# Tuning a minibinder against a Streptacidiphilus anti-sigma factor antagonist

The starting design is a 94-residue minibinder that lays a helix and a strand against its target, an anti-sigma factor antagonist from Streptacidiphilus.

Target sequence: MPAFLRPGDRTTGSYAPRSARPVAAPAAHVCCTHFLVRTDVLDDAVVLRLSGELDRAAVPCLLHAVERALVRGRHRLVLDMEALRFCDAGGVGGLITARRAAEAVAVRMFVARPSRLLRRLLSLCRVSACFPTLP

Starting design: MDEIEEIKEEFREFMDEIKEEKGLSGEERIAKIQEMYDFLQERFEEYARRNGLPNPSLRLVLIPSEEDDILYVVLVARFDGKRKVVTAPLKIKR

The binder's second helix runs from target R99 and R100, past hydrophobic V92 and I96, to R56. Its first strand forms a backbone hydrogen bond with target A89 and reaches acidic E53 and D55. The second strand and nearby loops meet the target's surface from L117 to R126, while the first helix touches target F4.

All structures and effects here come from computational prediction, and none has been confirmed by experiment. Each trial mutates the running best, initially the starting design, and its mutations carry forward only where stated.

## The second helix and the strands

Trial 1 combines E27H, L71R and I92T, and predicted affinity falls sharply. Binder E27 had formed salt bridges with target R99 and R100, while binder L71 and I92 lay against target L124. The variant cannot be placed reliably, so its contacts are unknown. Removing an acid and making hydrophobic positions polar could both hurt.

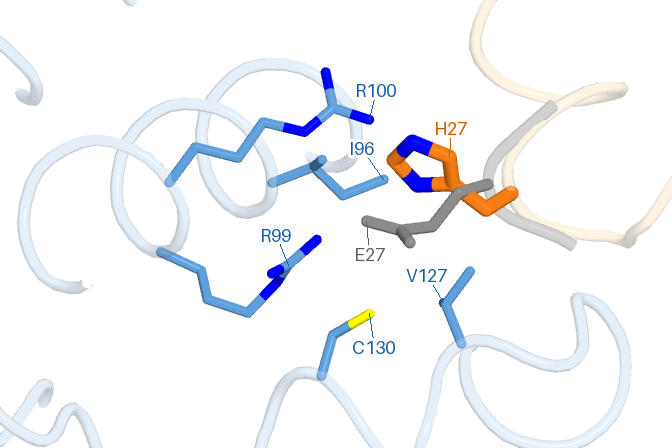
E27H, overlaid on the earlier pose, near target I96, R99, R100 and C130, with the old side chain gray, the new one orange and target residues blue. In every panel, a dashed line is a polar contact in that particular model; a bond that most other predictions lack is treated as absent in the text.

With L60I in the first strand, trial 2 is predicted to bind more tightly. Isoleucine keeps leucine's side-chain contact and backbone hydrogen bond with target A89, while binder Q34 loses its own bond to that residue. These contacts do not explain the gain, though isoleucine's preference for strands may contribute. This becomes the running best.

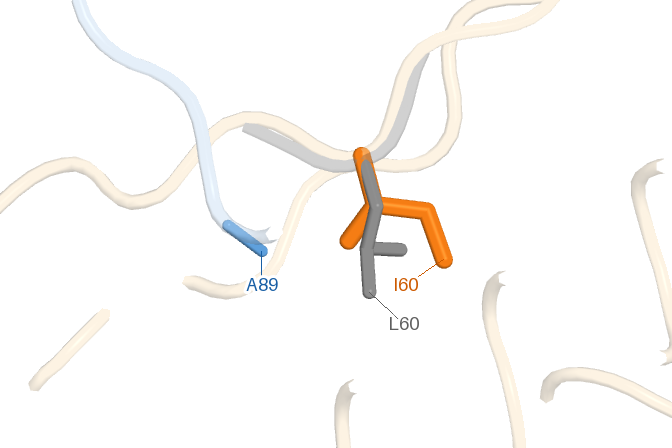
L60I beside target A89.

Trial 3 brings E27F, R59M and I60V, and the calculation strongly disfavors it. Binder F27 still touches target I96 and C130 but cannot pair with the arginines. Binder M59 keeps target F86 but gives up the salt bridges to E53 and D55. Binder V60 preserves the contacts with target A89, so the lost charge pairs are the likelier cause.

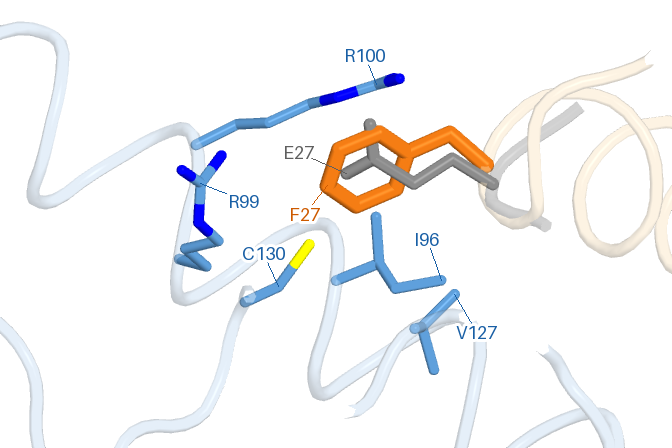
E27F among target I96, R99, R100, V127 and C130.

In trial 4, Q34N, D38L and I70L together raise predicted affinity. Binder Q34 had rested on target G93, and the shorter asparagine hydrogen-bonds to the backbone of target A89 and G90. Binder L38 trades a salt bridge with target R56 for nonpolar contact, and binder Q41 gains a hydrogen bond to that arginine. In the second strand, binder position 70 only grazes target L124, before and after. No single mutation can take the credit, and all three join the running best.

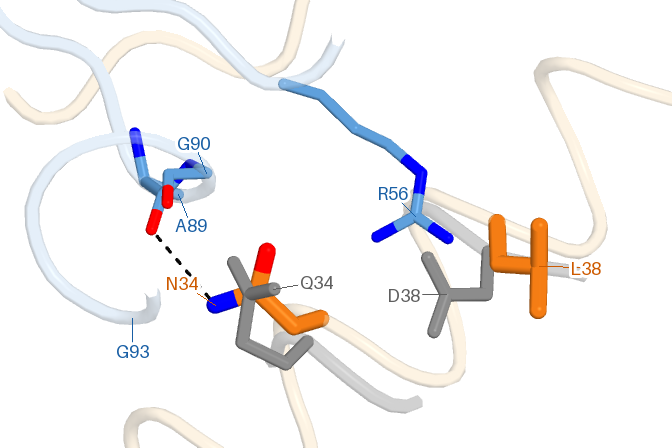
Q34N and D38L with target R56, A89, G90 and G93.

Trial 5 tests L71Y, and computed binding drops steeply. The binder's leucine had nestled against target L124 and C125, and with tyrosine no dependable pose emerges. The larger, hydroxyl-bearing ring may not fit this hydrophobic patch.

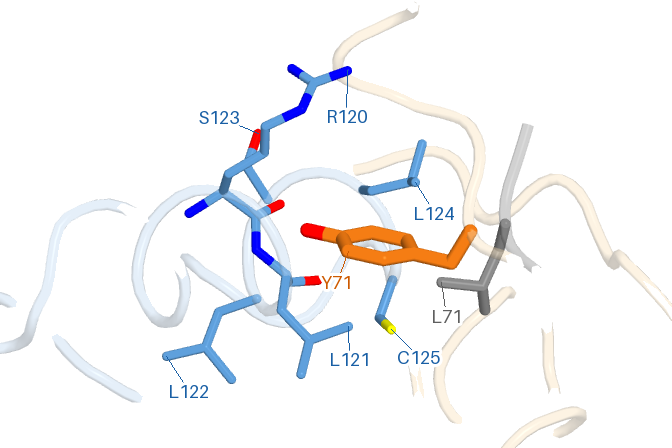
L71Y, overlaid on the earlier pose, beside the target stretch from R120 to C125.

## The binder's tail and the middle of the interface

K93Q, in trial 6, leaves predicted affinity essentially unchanged. The lysine in the binder's tail hardly reached target R126, and the glutamine variant makes a hydrogen bond to it through the backbone. That bond needs no particular side chain and appears to add little.

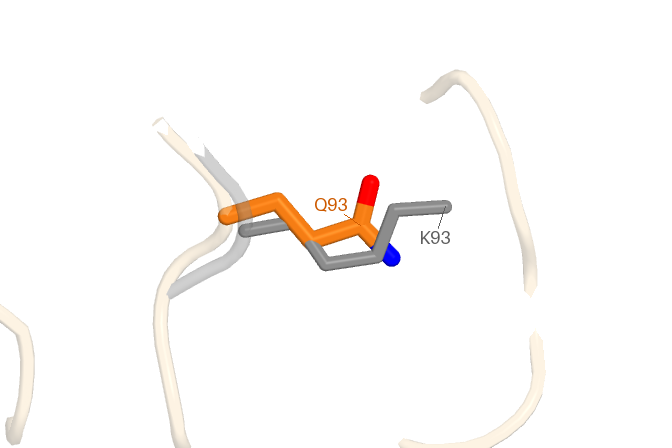
K93Q, with no target residue close enough to be drawn.

Trial 7, R59S, is predicted to bind far more weakly. Binder R59 had formed salt bridges with target E53 and D55 and lain against F86, whereas serine merely brushes target D88. Binder Y37 and L38 lose contacts too. A short, neutral side chain probably cannot anchor this acidic patch.

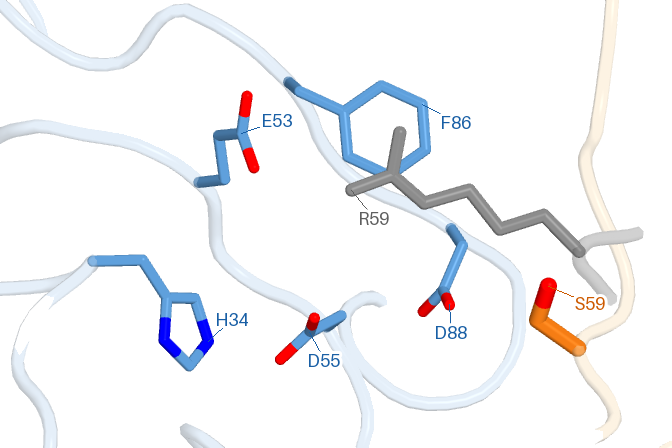
R59S with target H34, E53, D55, F86 and D88.

For trial 8, with N34V, E66K and L70F, computed binding goes down a long way. Valine at binder position 34 cannot make asparagine's hydrogen bonds to the target backbone. Binder K66 brings a positive charge near target R120, and the loop's backbone bonds from positions 66 and 67 to that arginine disappear, along with binder D68's salt bridge. Binder F70 stays marginal. Either the helix or the loop mutation could be responsible.

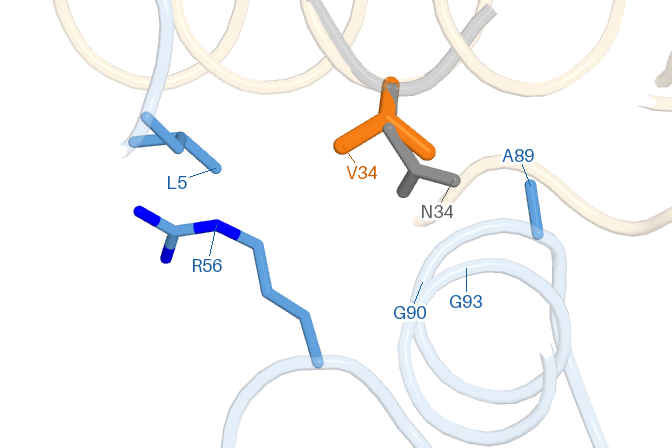
N34V near target R56, A89, G90 and G93.

Trial 9 makes R59L, and predicted affinity decreases greatly. The binder's leucine touches target D55 but forms no salt bridge, and the pose shifts. Since serine and leucine both fare badly, arginine's charge and reach seem to be what this spot needs.

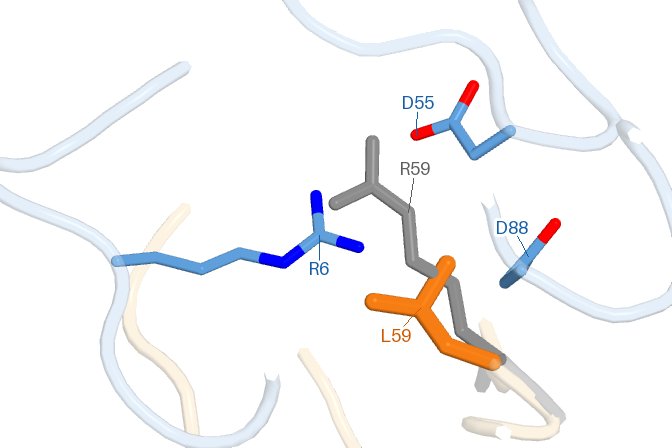
R59L, with the old binder overlaid on the new pose, near target R6, D55 and D88.

## Around target L124

In trial 10, L70F alone makes no real difference to computed binding. Like leucine, the binder's phenylalanine only skims target L124. Binder E27's salt bridge to target R99 and some loop bonds to target R120 vanish without apparent cost. This points to the other mutations as the cause of trial 8's drop.

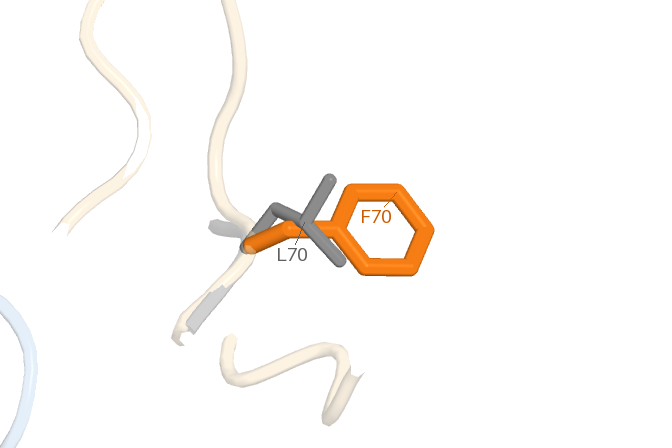
L70F, with no target residue near enough to show.

The calculation is similarly indifferent to L70M in trial 11. Methionine remains at the fringe of target L124. The binder's neighboring loop reshuffles its bonds to target R120, and binder E66 pairs with target R116. Binder position 70 seems too peripheral to distinguish among these hydrophobic side chains.

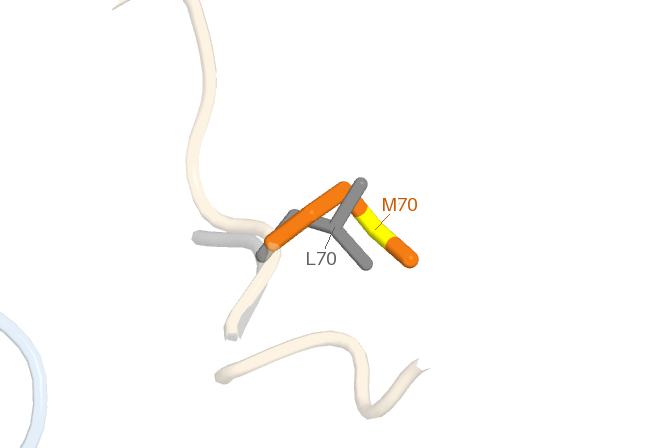
L70M, shown without target residues because none lies close enough.

Trial 12 joins I30V, Q41L and K93W, and is heavily disfavored by the calculation. The smaller binder V30 keeps target V92 and I96 but no longer reaches C125. Binder L41 loses the hydrogen bond to target R56, and binder Y37 loses its bond to target D88. Binder W93 gains contact with target L124 and C125, evidently too little to compensate.

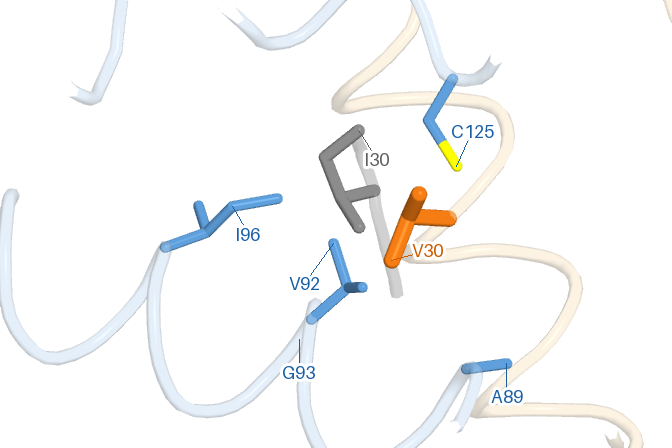
I30V among target A89, V92, G93, I96 and C125.

With D69V, L71M and I92L in trial 13, predicted affinity falls substantially. Binder position 69 remains marginal, and binder M71 keeps leucine's contacts with target L124 and C125. Binder L92, however, loses isoleucine's steady hold on target L124 and R126, and the Q41 bond to target R56 also goes. Side-chain shape may matter here, but the mutations' effects cannot be separated.

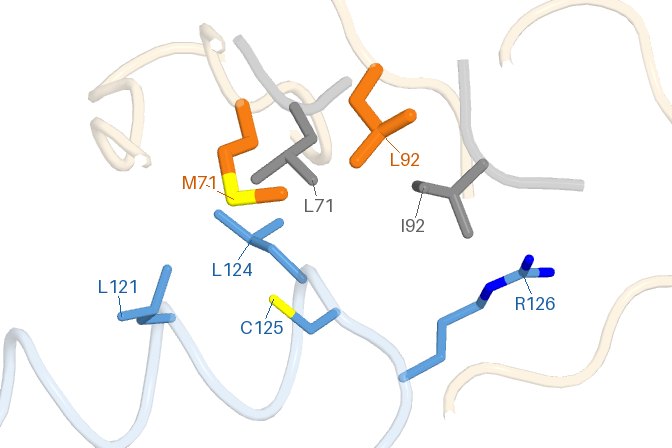
L71M and I92L beside target L121, L124, C125 and R126.

Trial 14 introduces G26Y, V61L and L62R, and is predicted to bind much more weakly. No trustworthy placement is found. Binder G26 had sat at the edge of target C125 to V127, V61 against target F86, and L62 against target A89 and L121. Burying a charge at position 62 is a plausible problem, as is the added bulk at 26.

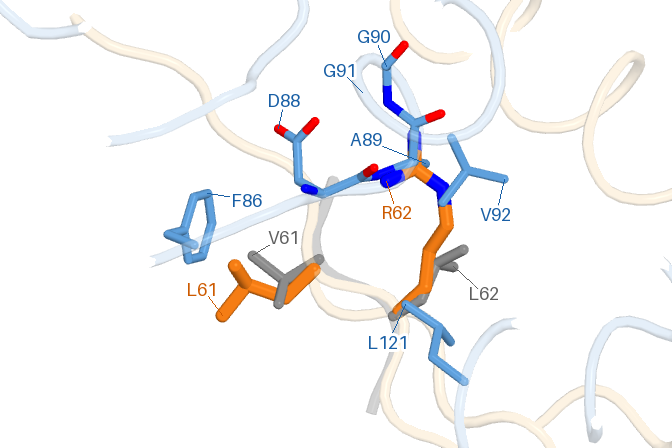
V61L and L62R, overlaid on the earlier pose, near target F86, A89, V92 and L121.

## Along the second helix and its neighboring loops

E27A, in trial 15, lowers predicted affinity, though less drastically. The binder's alanine keeps target I96 but loses C130 and the salt bridges to R99 and R100. This isolated mutation suggests that glutamate's length and negative charge are useful here.

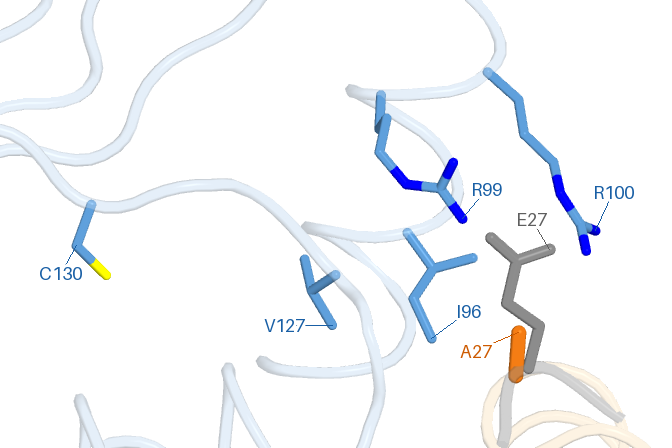
E27A with target I96, R99, R100, V127 and C130.

Trial 16 tries I92F, and computed binding holds about level. The ring in the binder's tail keeps target L124 and R126 and adds C125, while some loop bonds to target R120 are lost. The site apparently has room for an aromatic without rewarding it.

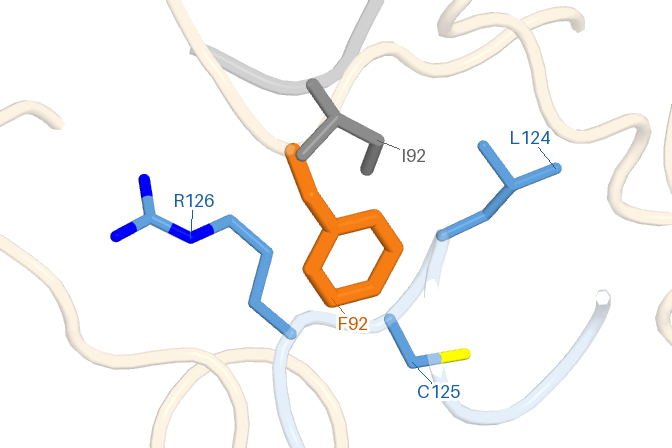
I92F against target L124, C125 and R126.

G26F, N34F and E66D make up trial 17, where predicted affinity decreases sharply. Binder F26 presses against target L124 and C125, and binder F34 lies on target G90 and G93 without asparagine's hydrogen bonds. Binder D66 swaps a backbone bond to target R120 for a salt bridge. The pose shifts, perhaps because the new rings push the helix out of place.

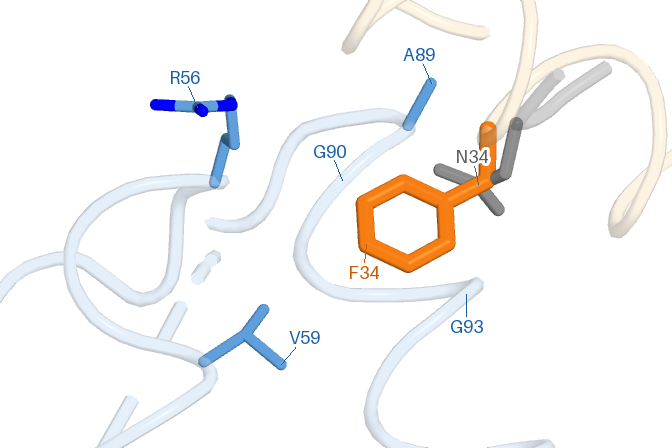
N34F near target R56, A89, G90 and G93.

Trial 18 pairs E27Q with N34H and E66L, and the calculation disfavors it by a wide margin. The pose is too uncertain to assign contacts. The binder gives up the charge facing target R99 and R100, the amide bonded to target A89 and G90, and an acid near target R120. Any of these could contribute.

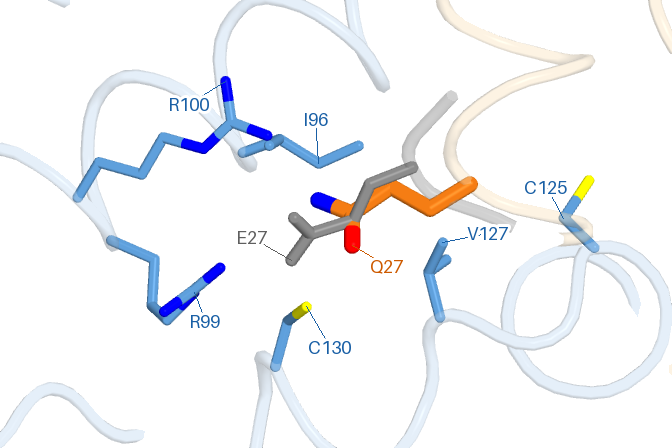
E27Q, overlaid on the earlier pose, near target I96, R99, R100 and C130.

In trial 19, Q41L by itself sends computed binding far down. Leucine cannot replace the binder glutamine's hydrogen bond to target R56 and makes no stable contact. Binder Y37 also loses its hold on target D88 and A89, suggesting that Q41 helps seat this part of the helix. This mutation could account for much of trial 12's drop.

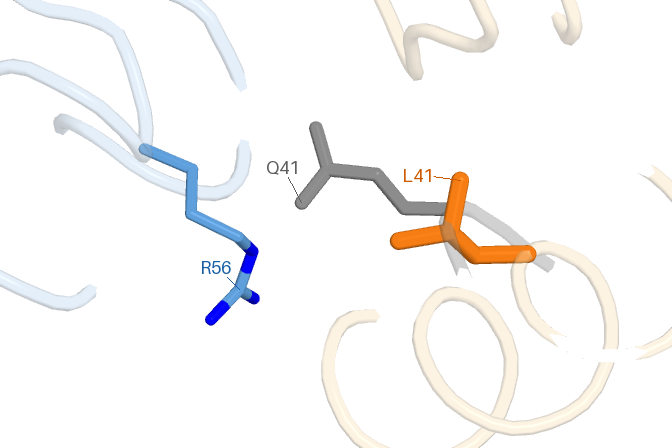
Q41L beside target R56.

## What this target wants

The best design overall comes from trial 4 and carries Q34N, D38L, L60I and I70L. It is predicted to bind much more tightly than the start, with a confidently modelled interface.

Final design: MDEIEEIKEEFREFMDEIKEEKGLSGEERIAKINEMYLFLQERFEEYARRNGLPNPSLRIVLIPSEEDDLLYVVLVARFDGKRKVVTAPLKIKR

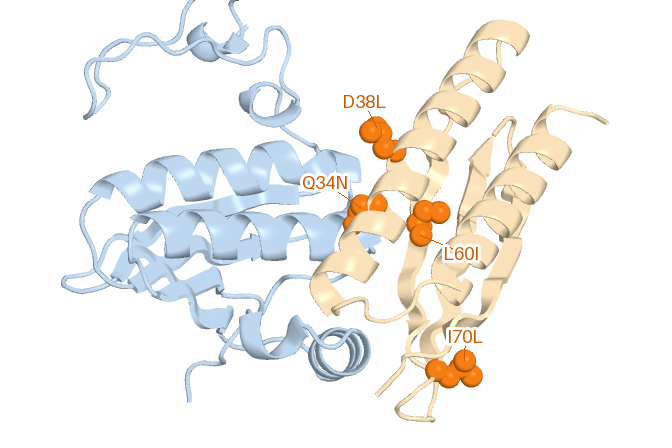
The final complex, with the target pale blue, the binder pale orange and side chains that differ from the start as orange spheres.

The predictions favor complementary charges: binder R59 against target E53 and D55, and binder E27 against target R99 and R100. Along the helix, they favor Q41 bonding to target R56, with binder Y37 bonded to target D88. The small amide of binder N34 appears to suit the target backbone at A89 and G90, though it was favored only as part of a group that included L38.

For the hydrophobic contacts, the calculation prefers isoleucine to leucine at binder position 60, beside target A89, and leucine to tyrosine at 71, against target L124 and C125. Binder I30, V61, L62 and P64 complete that surface, but were not tested individually. Binder position 70 accepts several hydrophobic residues, 92 accepts phenylalanine and 93 accepts glutamine. The loop bonds to target R120 can rearrange with little predicted cost.

The clearest things to avoid, by these predictions, are removing the charge at binder position 59 or 27, replacing Q41 with leucine, and putting tyrosine at 71. Bulky rings at 26 or 34 and arginine at 62 or 71 also look unfavorable, although that evidence comes only from combined mutations.